# Antibody Fv variants against a PilZ domain-containing protein

The target is a PilZ domain-containing protein from Succinivibrionaceae.

Target sequence: MSGNKERRTFIRVELPIECRVILKGSVYDAKCLDLSATGMSLLLKNGSLAVGDSIQVISDDADDMPHIDAQAKVVRVIDPRSCKYGIKFEE

Starting Fv, numbered sequentially along each chain: VH: EVQLVESGGGLVQPGGSLRLSCAASGFTFSSYQMTWVRQAPGKGLEWIGYINSIGSITYYASWAKSRSTISRDTSKNTVYLQMGSLRAEDMAVYYCARGNYGFFPNFAAWGQGTTVTVSS VL: AIRMTQSPSSFSASTGDRVTITCQASESSIFPLSWYQQKPGKAPKLLIYYTDELASGVPSRFSGSGSGTDFTLTISSLQPEDFATYYCAQGWGSRNLYLVFGGGTKVEIK

A model of the two together, with the target as the first chain:
Amino acid sequence: MSGNKERRTFIRVELPIECRVILKGSVYDAKCLDLSATGMSLLLKNGSLAVGDSIQVISDDADDMPHIDAQAKVVRVIDPRSCKYGIKFEE
Amino acid sequence: EVQLVESGGGLVQPGGSLRLSCAASGFTFSSYQMTWVRQAPGKGLEWIGYINSIGSITYYASWAKSRSTISRDTSKNTVYLQMGSLRAEDMAVYYCARGNYGFFPNFAAWGQGTTVTVSS
Amino acid sequence: AIRMTQSPSSFSASTGDRVTITCQASESSIFPLSWYQQKPGKAPKLLIYYTDELASGVPSRFSGSGSGTDFTLTISSLQPEDFATYYCAQGWGSRNLYLVFGGGTKVEIK
Repeated sequence: MSGNKERRTFIRVELPIECRVILKGSVYDAKCLDLSATGMSLLLKNGSLAVGDSIQVISDDADDMPHIDAQAKVVRVIDPRSCKYGIKFEE
Repeated sequence: EVQLVESGGGLVQPGGSLRLSCAASGFTFSSYQMTWVRQAPGKGLEWIGYINSIGSITYYASWAKSRSTISRDTSKNTVYLQMGSLRAEDMAVYYCARGNYGFFPNFAAWGQGTTVTVSS
Repeated sequence: AIRMTQSPSSFSASTGDRVTITCQASESSIFPLSWYQQKPGKAPKLLIYYTDELASGVPSRFSGSGSGTDFTLTISSLQPEDFATYYCAQGWGSRNLYLVFGGGTKVEIK
């Protein structure tokens, strides 16, 4: 019997907040579009990412939302033309 | 191997202060947030606060905010906790832990703790 | 203030028993819950994260479940090394991040 564990749906919050993406020491401007317990969608304002990239995402300070400062992996290119990516937080 | 080693515990007087260190190794220190948690004898775990990877943001439990400072020094791979105005209830084992981000409690790496005793 | 209520605070059990520990939050959170095991004189050890994911090296007799405000940790067949204190923990906040631990559940040998 497969141990295929169905992941519970976590609440996904739209979170239009400015953030920075760090990849191999380079810093890119980005916007967090939404957030869940396991990941986020983000829009990269410059540069590009690839599936499998290991990144750090640091949000700007926002009084009404949690500060994000997370290690993550790019798991999906949502829209390469608009540089929109899905990322999964590393454990 | 990820390692965290707390130090700086010992006997302090009421009204005094503590200065604890947490030395980190086995990972890229500047990429991770760090958290302090304490545990009084026979009691549960109590979160103190955290500091983000670059040291620009700290958050504290409401009881700790007025008398605690968490800081970090990347050149020494070390996180610090300073706490003043100590009382008997501050007697505890103090742990540091590494987190992915500060409000998600998946702390897989903890130090062994350092004990602070407050004389009565 | 947000509170986590663990039940029971302690109980006695025998090797082989099925053990269920509950954790109830005073409000729901968008952040998932974790479970920790702690033995006397040791640092806490992560057992479960994201409500139901086993941490590395944790035996399959441990499982987590729950949603909203109600969460459980289950040990399907208690082993001698499982006599310990268990804590739930969850992140909270809309402006400031903070972490809340439950009060703990001590599992003692009967």

All structures and outcomes described here are computational predictions, and real binding may differ.

## 1. VH serine 31 to arginine

Owing to the mutation of VH serine 31 to arginine, the complex is predicted to strengthen. This CDR-H1 residue originally hydrogen-bonds to target Gln71 only through its backbone. Arginine keeps that bond, and its longer side chain also lies against Gln71 and hydrogen-bonds to it, which plausibly explains the gain. Elsewhere, VL Asp52 forms a salt bridge with target Arg8. The variant becomes the current lead.

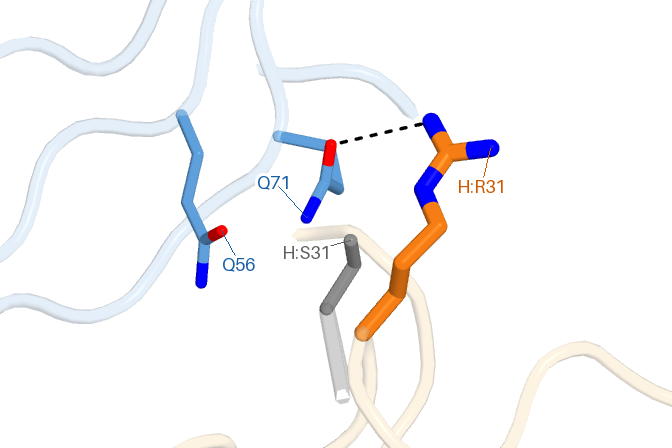
VH serine 31 to arginine beside target Gln56 and Gln71, with the old side chain gray, the new one orange and target residues blue. Throughout, dashed lines are the polar contacts of just the one model drawn; the text goes by what most predictions agree on, which may be fewer bonds.

## 2. VH asparagine 52 to histidine and VL arginine 95 to phenylalanine

For the variant with VH asparagine 52 to histidine and VL arginine 95 to phenylalanine, binding probably deteriorates sharply. In the current lead, VH Asn52 in CDR-H2 hydrogen-bonds to target His67 and rests against Asp69, while VL Arg95 in CDR-L3 meets target Asp64. The variant cannot be placed reliably on the target. Either ring might suit these polar surroundings poorly, but their effects cannot be separated.

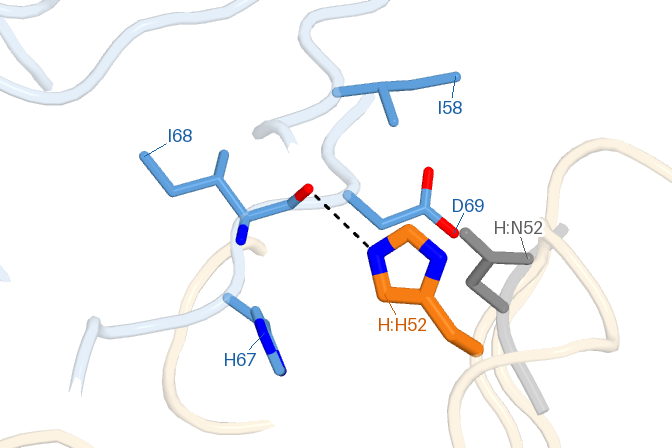
VH asparagine 52 to histidine near target His67 and Asp69.

## 3. VH tyrosine 50 to proline and VH serine 53 to lysine

With VH tyrosine 50 changed to proline and VH serine 53 to lysine, the predicted grip is far looser than before. Both lie in CDR-H2, where Tyr50 leans on target His67 and Ser53 hydrogen-bonds to target Gln56 and Asp69. No dependable binding mode emerges. Proline may distort the backbone, and lysine may be too long for serine's close-range bonds.

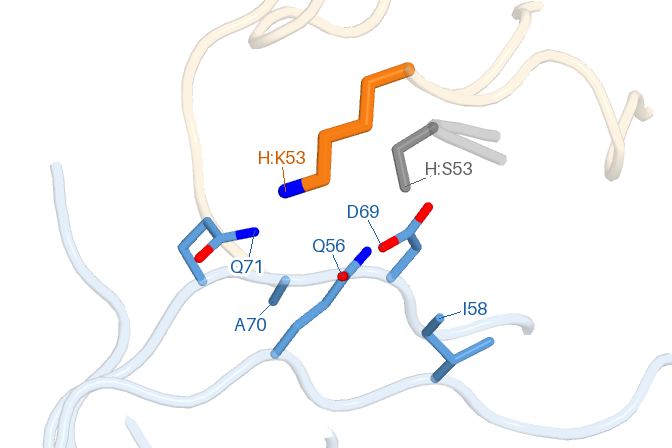
VH serine 53 to lysine near target Gln56, Asp69 and Gln71.

## 4. VL arginine 95 to glutamine

After the mutation of VL arginine 95 to glutamine, the modelled complex stays about as stable as before. Glutamine replaces arginine's contact with target Asp64 with a hydrogen bond, suggesting that a neutral polar group serves as well as a charge here. VL Tyr50 gains contact with target Ala37, while VH Asn52 loses contact with Asp69. The current lead keeps arginine.

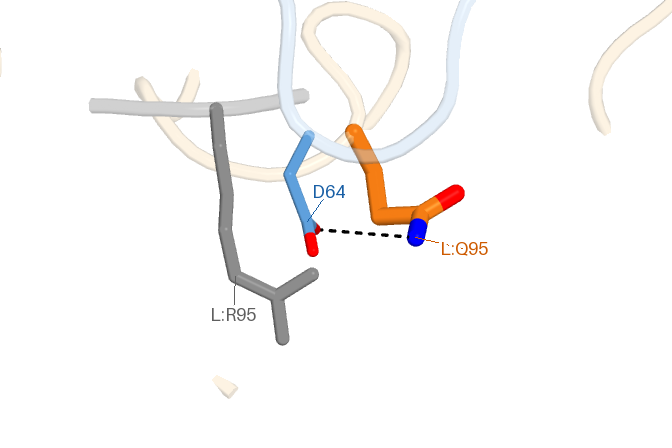
VL arginine 95 to glutamine beside target Asp64, with the old binder laid onto the new pose.

## 5. VH serine 53 to aspartate and VH serine 56 to glycine

For the variant with VH serine 53 to aspartate and VH serine 56 to glycine, binding probably deteriorates greatly. Its position on the target is uncertain. Ser56 only grazes target Arg20, so the likelier cause is the loss of the Ser53 hydroxyl, replaced by a negative charge beside target Asp69. Glycine could also loosen CDR-H2, however, and neither mutation is tested alone.

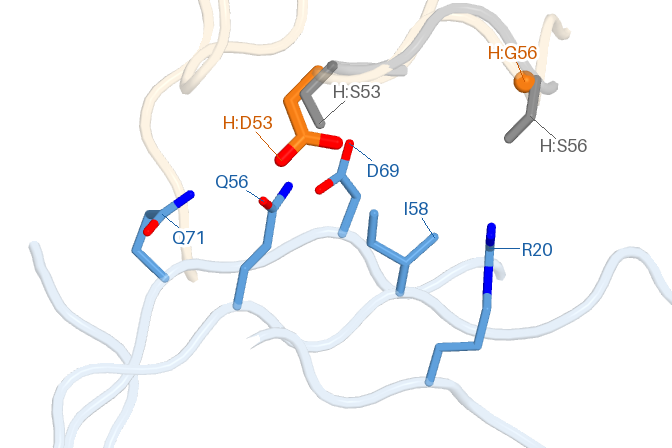
VH serine 53 to aspartate and VH serine 56 to glycine, laid onto the earlier pose near target Arg20, Gln56 and Asp69.

## 6. VH glycine 102 to histidine

The VH glycine 102 to histidine variant's predicted grip is looser than before. This CDR-H3 glycine lightly brushes target Asp69, Ala70, Phe89 and Glu90. Histidine settles against Phe89 and hydrogen-bonds to the Ala37 backbone, and VL Tyr50 and Arg95 also gain contacts. However, VH Phe103 loses target Phe89 and VH Asn52 loses Asp69, so the added ring may displace its neighbours. Glycine is retained.

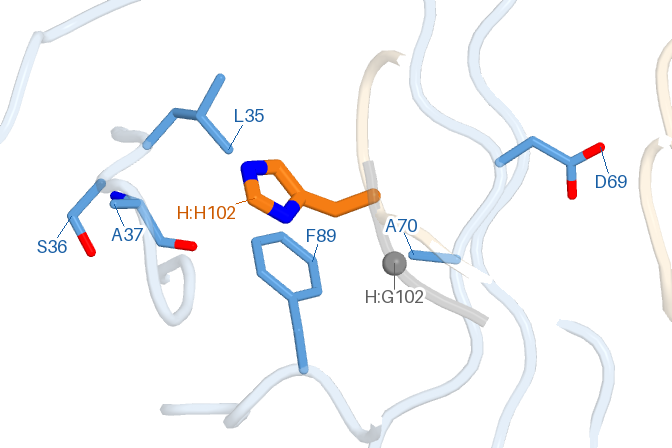
VH glycine 102 to histidine near target Ala37 and Phe89, with the old binder laid onto the new pose.

## 7. VH tyrosine 50 to phenylalanine and VL leucine 97 to proline

Owing to the paired mutations VH tyrosine 50 to phenylalanine and VL leucine 97 to proline, the complex is expected to strengthen. Both original residues touch target His67. Phenylalanine preserves that contact without the hydroxyl, whereas proline, in CDR-L3, has no lasting contact with the target. VH Arg31 also loses its backbone bond to target Gln71. The contacts do not explain the gain, and neither mutation can be credited alone. Both enter the current lead.

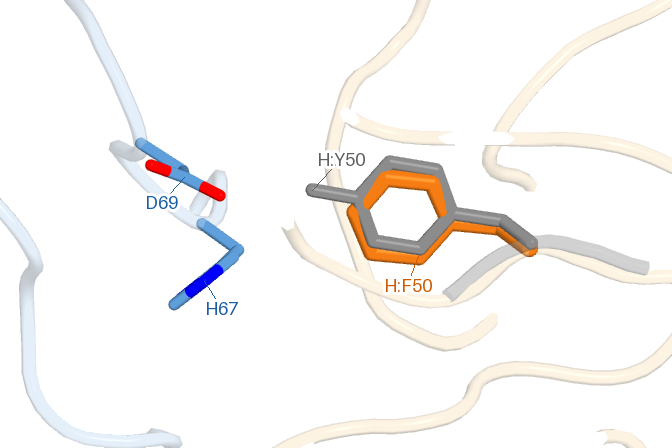
VH tyrosine 50 to phenylalanine near target His67 and Asp69.

## 8. VH asparagine 52 to arginine

For the VH asparagine 52 to arginine variant, binding probably deteriorates severely. Asparagine hydrogen-bonds to target His67 and lies against Asp69, but with arginine no reliable arrangement is found, despite the nearby negative charge. Together with the histidine in variant 2, this suggests that the site needs a compact polar side chain.

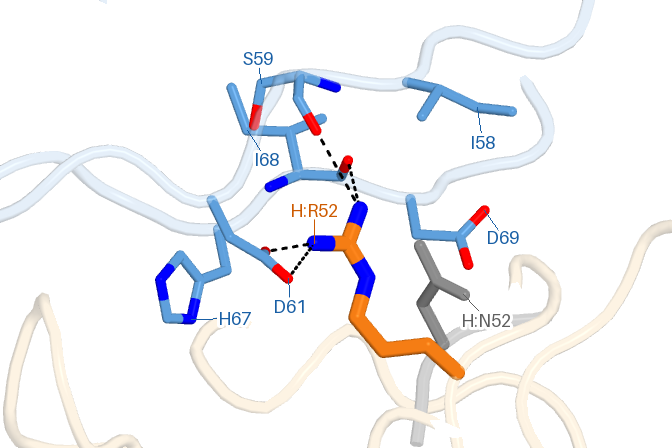
VH asparagine 52 to arginine near target Asp61, His67 and Asp69.

## 9. VL isoleucine 30 to arginine

The VL isoleucine 30 to arginine variant's predicted grip is tighter than before. This CDR-L1 residue trades hydrophobic contact with target Val13 and Leu35 for a hydrogen bond to the Glu14 backbone, and the Fv shifts. VL Phe31 now covers target Val13, VL Tyr50 reaches Ile11 and VH Tyr59 meets Asp61. VH Asn52 loses its contact with target Asp69, and VH Tyr101 its contact and backbone bond with Gln71. The gain may reflect this reseating as much as the new bond. The variant becomes the current lead.

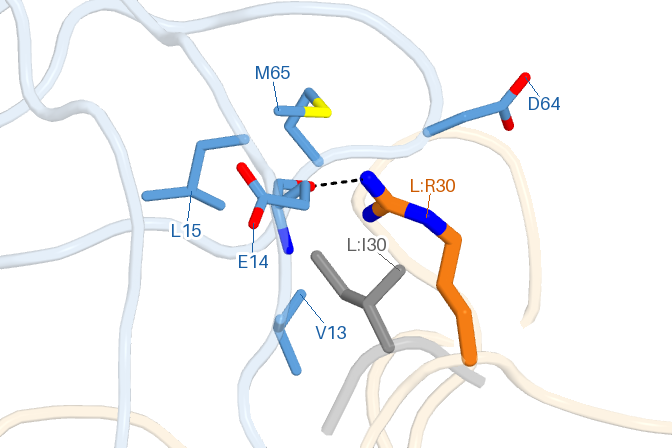
VL isoleucine 30 to arginine near target Val13 and Glu14, with the old binder laid onto the new pose.

## 10. VH serine 56 to arginine and VL tyrosine 49 to serine

Owing to the mutations VH serine 56 to arginine and VL tyrosine 49 to serine, the modelled complex weakens. Neither residue at VH 56 engages the target steadily, and the framework residue VL Tyr49 gives up only a marginal contact with target Ala37. CDR-H3 gains backbone bonds to target His67 and Asp69 and contact with Phe89, but loses Leu35 and Glu91, while VH Ile57 loses Asp61. The effect appears indirect, and neither mutation is kept.

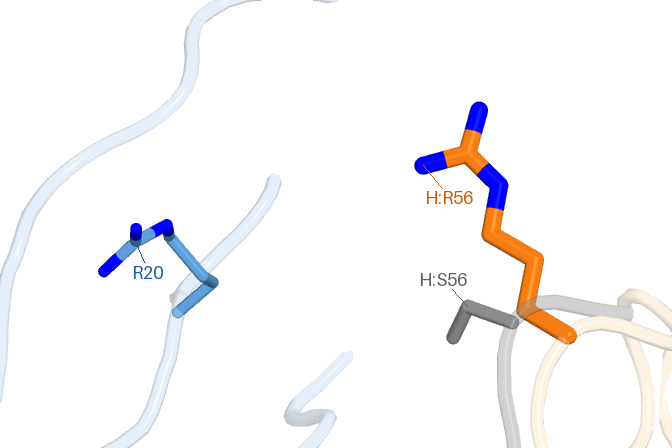
VH serine 56 to arginine near target Arg20.

## 11. VL tyrosine 98 to arginine

For the VL tyrosine 98 to arginine variant, binding probably persists largely unchanged. The CDR-L3 tyrosine lies against target His67 and hydrogen-bonds to its backbone, whereas arginine makes no sustained contact. These interactions seem dispensable, perhaps because CDR-H2 still holds His67. The current lead keeps tyrosine.

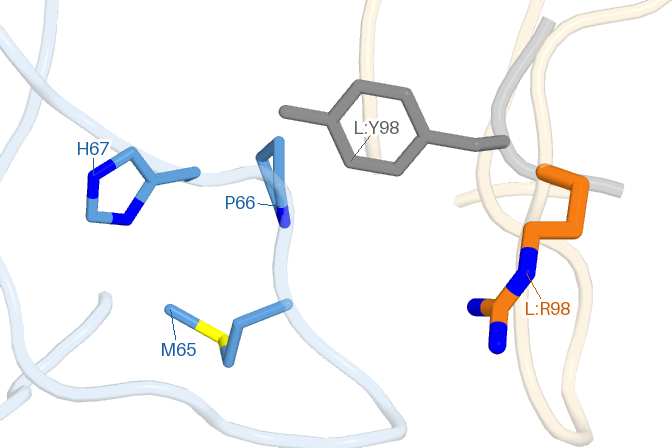
VL tyrosine 98 to arginine near target Met65, Pro66 and His67.

## 12. VH phenylalanine 104 to valine and VL tyrosine 50 to threonine

With VH phenylalanine 104 changed to valine and VL tyrosine 50 to threonine, the predicted grip is much looser than before. VL Tyr50, in CDR-L2, spans target Ile11, Ser36 and Ala37 and hydrogen-bonds to the Leu35 backbone; threonine reaches only Ala37. VH 104 is marginal either way, skimming target Pro66 and His67 before and Ala37 after. Despite some new contacts, the VL Arg30 bond to target Glu14, the VL Phe31 contact with Val13 and the VL Glu53 salt bridge with Arg8 all disappear. Losing the tyrosine is the likelier cause, though this pair cannot establish it.

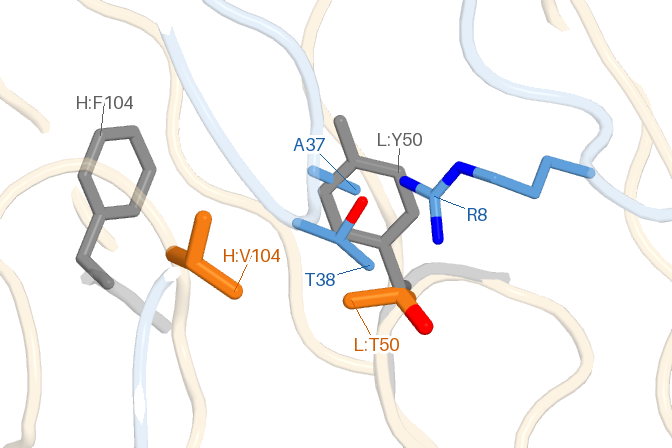
VL tyrosine 50 to threonine and VH phenylalanine 104 to valine near target Arg8, Ala37 and Thr38, with the old binder laid onto the new pose.

## 13. VH tyrosine 59 to arginine and VL proline 32 to valine

Owing to the mutations VH tyrosine 59 to arginine and VL proline 32 to valine, the complex is predicted to weaken. VH Tyr59 rests on target Asp61 and hydrogen-bonds to it; arginine instead forms a salt bridge there and bonds to the Ala62 backbone. Valine loses proline's faint contact with target Val13. VL Phe31 moves from target Pro66 to Ile11, VL Trp92 picks up Pro66, and VL Arg30 and Ser94 lose their bonds to Glu14 and Ala62. These losses may outweigh the salt bridge, and the pair is dropped.

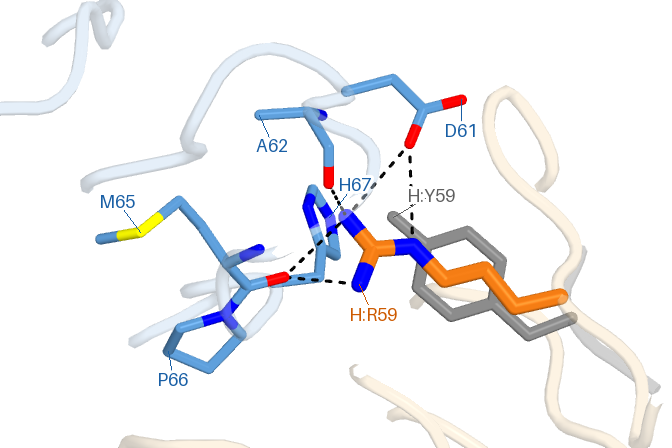
VH tyrosine 59 to arginine near target Asp61 and Ala62.

## 14. VH arginine 31 to tyrosine

For the VH arginine 31 to tyrosine variant, binding probably remains about the same. Tyrosine still lies against target Gln71, although the backbone bond that arginine makes in the current lead is absent. VH Phe103 gains target Ile68, and VL Tyr98 loses its bond to His67. Covering Gln71 with a large side chain may matter more than charge. Arginine stays.

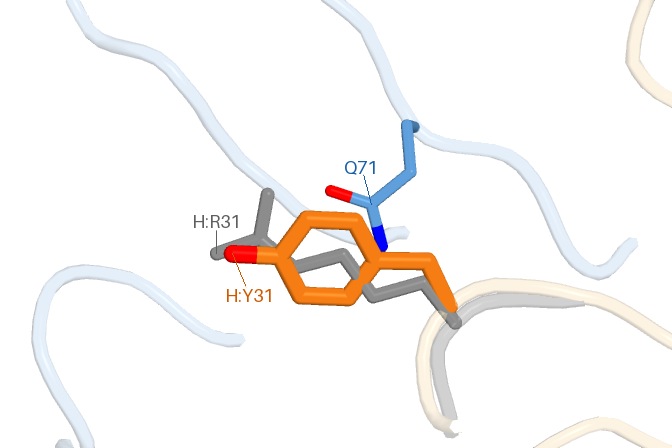
VH arginine 31 to tyrosine beside target Gln71.

## 15. VL tyrosine 50 to leucine

The VL tyrosine 50 to leucine variant's predicted grip is far looser than before. Like threonine, leucine touches only target Ala37, giving up Ile11, Ser36 and the bond to the Leu35 backbone. VL Arg30 and Phe31 again lose target Glu14 and Val13, and VL Tyr98 loses its bond to His67. This single mutation suggests that tyrosine's ring and hydroxyl anchor the light chain in a way that a shorter side chain cannot.

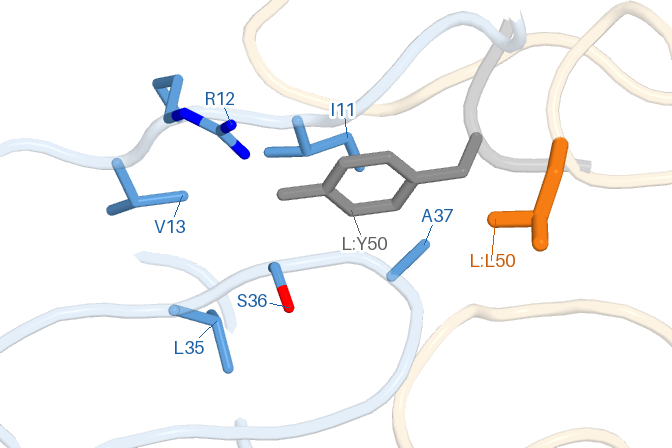
VL tyrosine 50 to leucine near target Ile11, Leu35, Ser36 and Ala37.

## 16. VH isoleucine 54 to aspartate and VL serine 56 to tyrosine

Owing to the mutations VH isoleucine 54 to aspartate and VL serine 56 to tyrosine, the modelled complex weakens. VH Ile54, in CDR-H2, makes a hydrophobic contact with target Ile58 that the charged aspartate abandons. VL 56 has no persistent target contact as either residue, so the lost nonpolar contact is the more plausible cause. Neither mutation is kept.

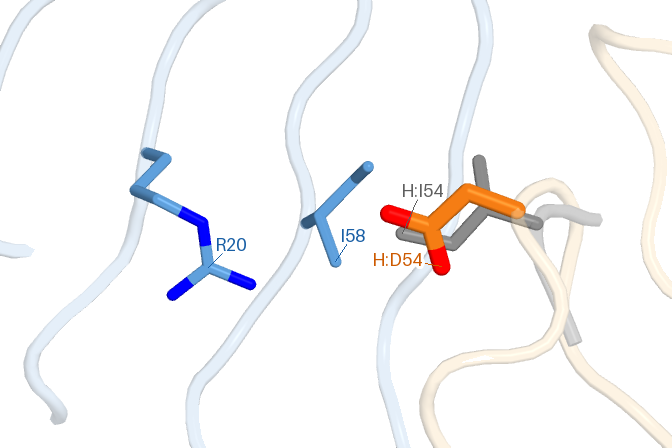
VH isoleucine 54 to aspartate near target Arg20 and Ile58.

## The best design and what the target favors

The best design is variant 9, which combines VH serine 31 to arginine, VH tyrosine 50 to phenylalanine, VL leucine 97 to proline and VL isoleucine 30 to arginine. It is predicted to bind far better than the starting Fv, with moderate confidence in its interface.

Final sequence: VH: EVQLVESGGGLVQPGGSLRLSCAASGFTFSRYQMTWVRQAPGKGLEWIGFINSIGSITYYASWAKSRSTISRDTSKNTVYLQMGSLRAEDMAVYYCARGNYGFFPNFAAWGQGTTVTVSS VL: AIRMTQSPSSFSASTGDRVTITCQASESSRFPLSWYQQKPGKAPKLLIYYTDELASGVPSRFSGSGSGTDFTLTISSLQPEDFATYYCAQGWGSRNPYLVFGGGTKVEIK

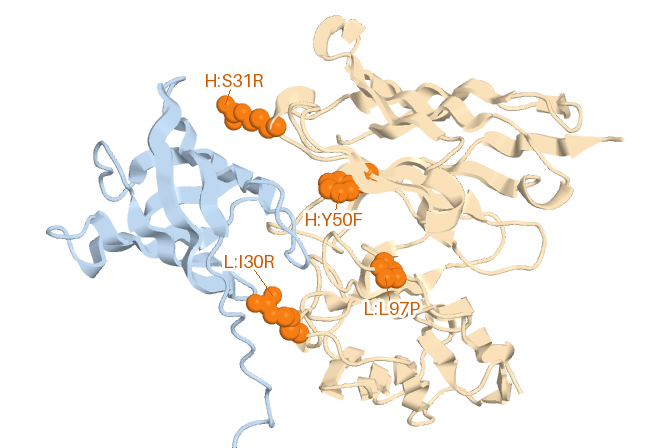
The final complex, with the target pale blue, the Fv pale orange and side chains that differ from the start as orange spheres.

On VH, the predictions favor compact polar residues, Asn52 and Ser53, facing target His67, Gln56 and Asp69, although Ser53 is only ever mutated alongside another residue. Around them sit an aromatic ring at VH 50 against target His67, hydrophobic VH Ile54 against Ile58 and VH Tyr59 against Asp61. Target Gln71 accepts either arginine or tyrosine at VH 31.

On VL, the predictions favor Tyr50 spanning target Ile11 and Leu35 to Ala37, with Arg30 reaching the Glu14 backbone and Phe31 covering Val13, Met65 and Pro66. CDR-L3 is more forgiving, tolerating glutamine at VL 95 and arginine at VL 98.

The changes to avoid are bulk at VH 52 or VH 102, smaller residues at VL 50 and, less certainly, charge at VH 53 or VH 54. A new hydrogen bond or salt bridge is not expected to help if established contacts are lost without adequate replacement.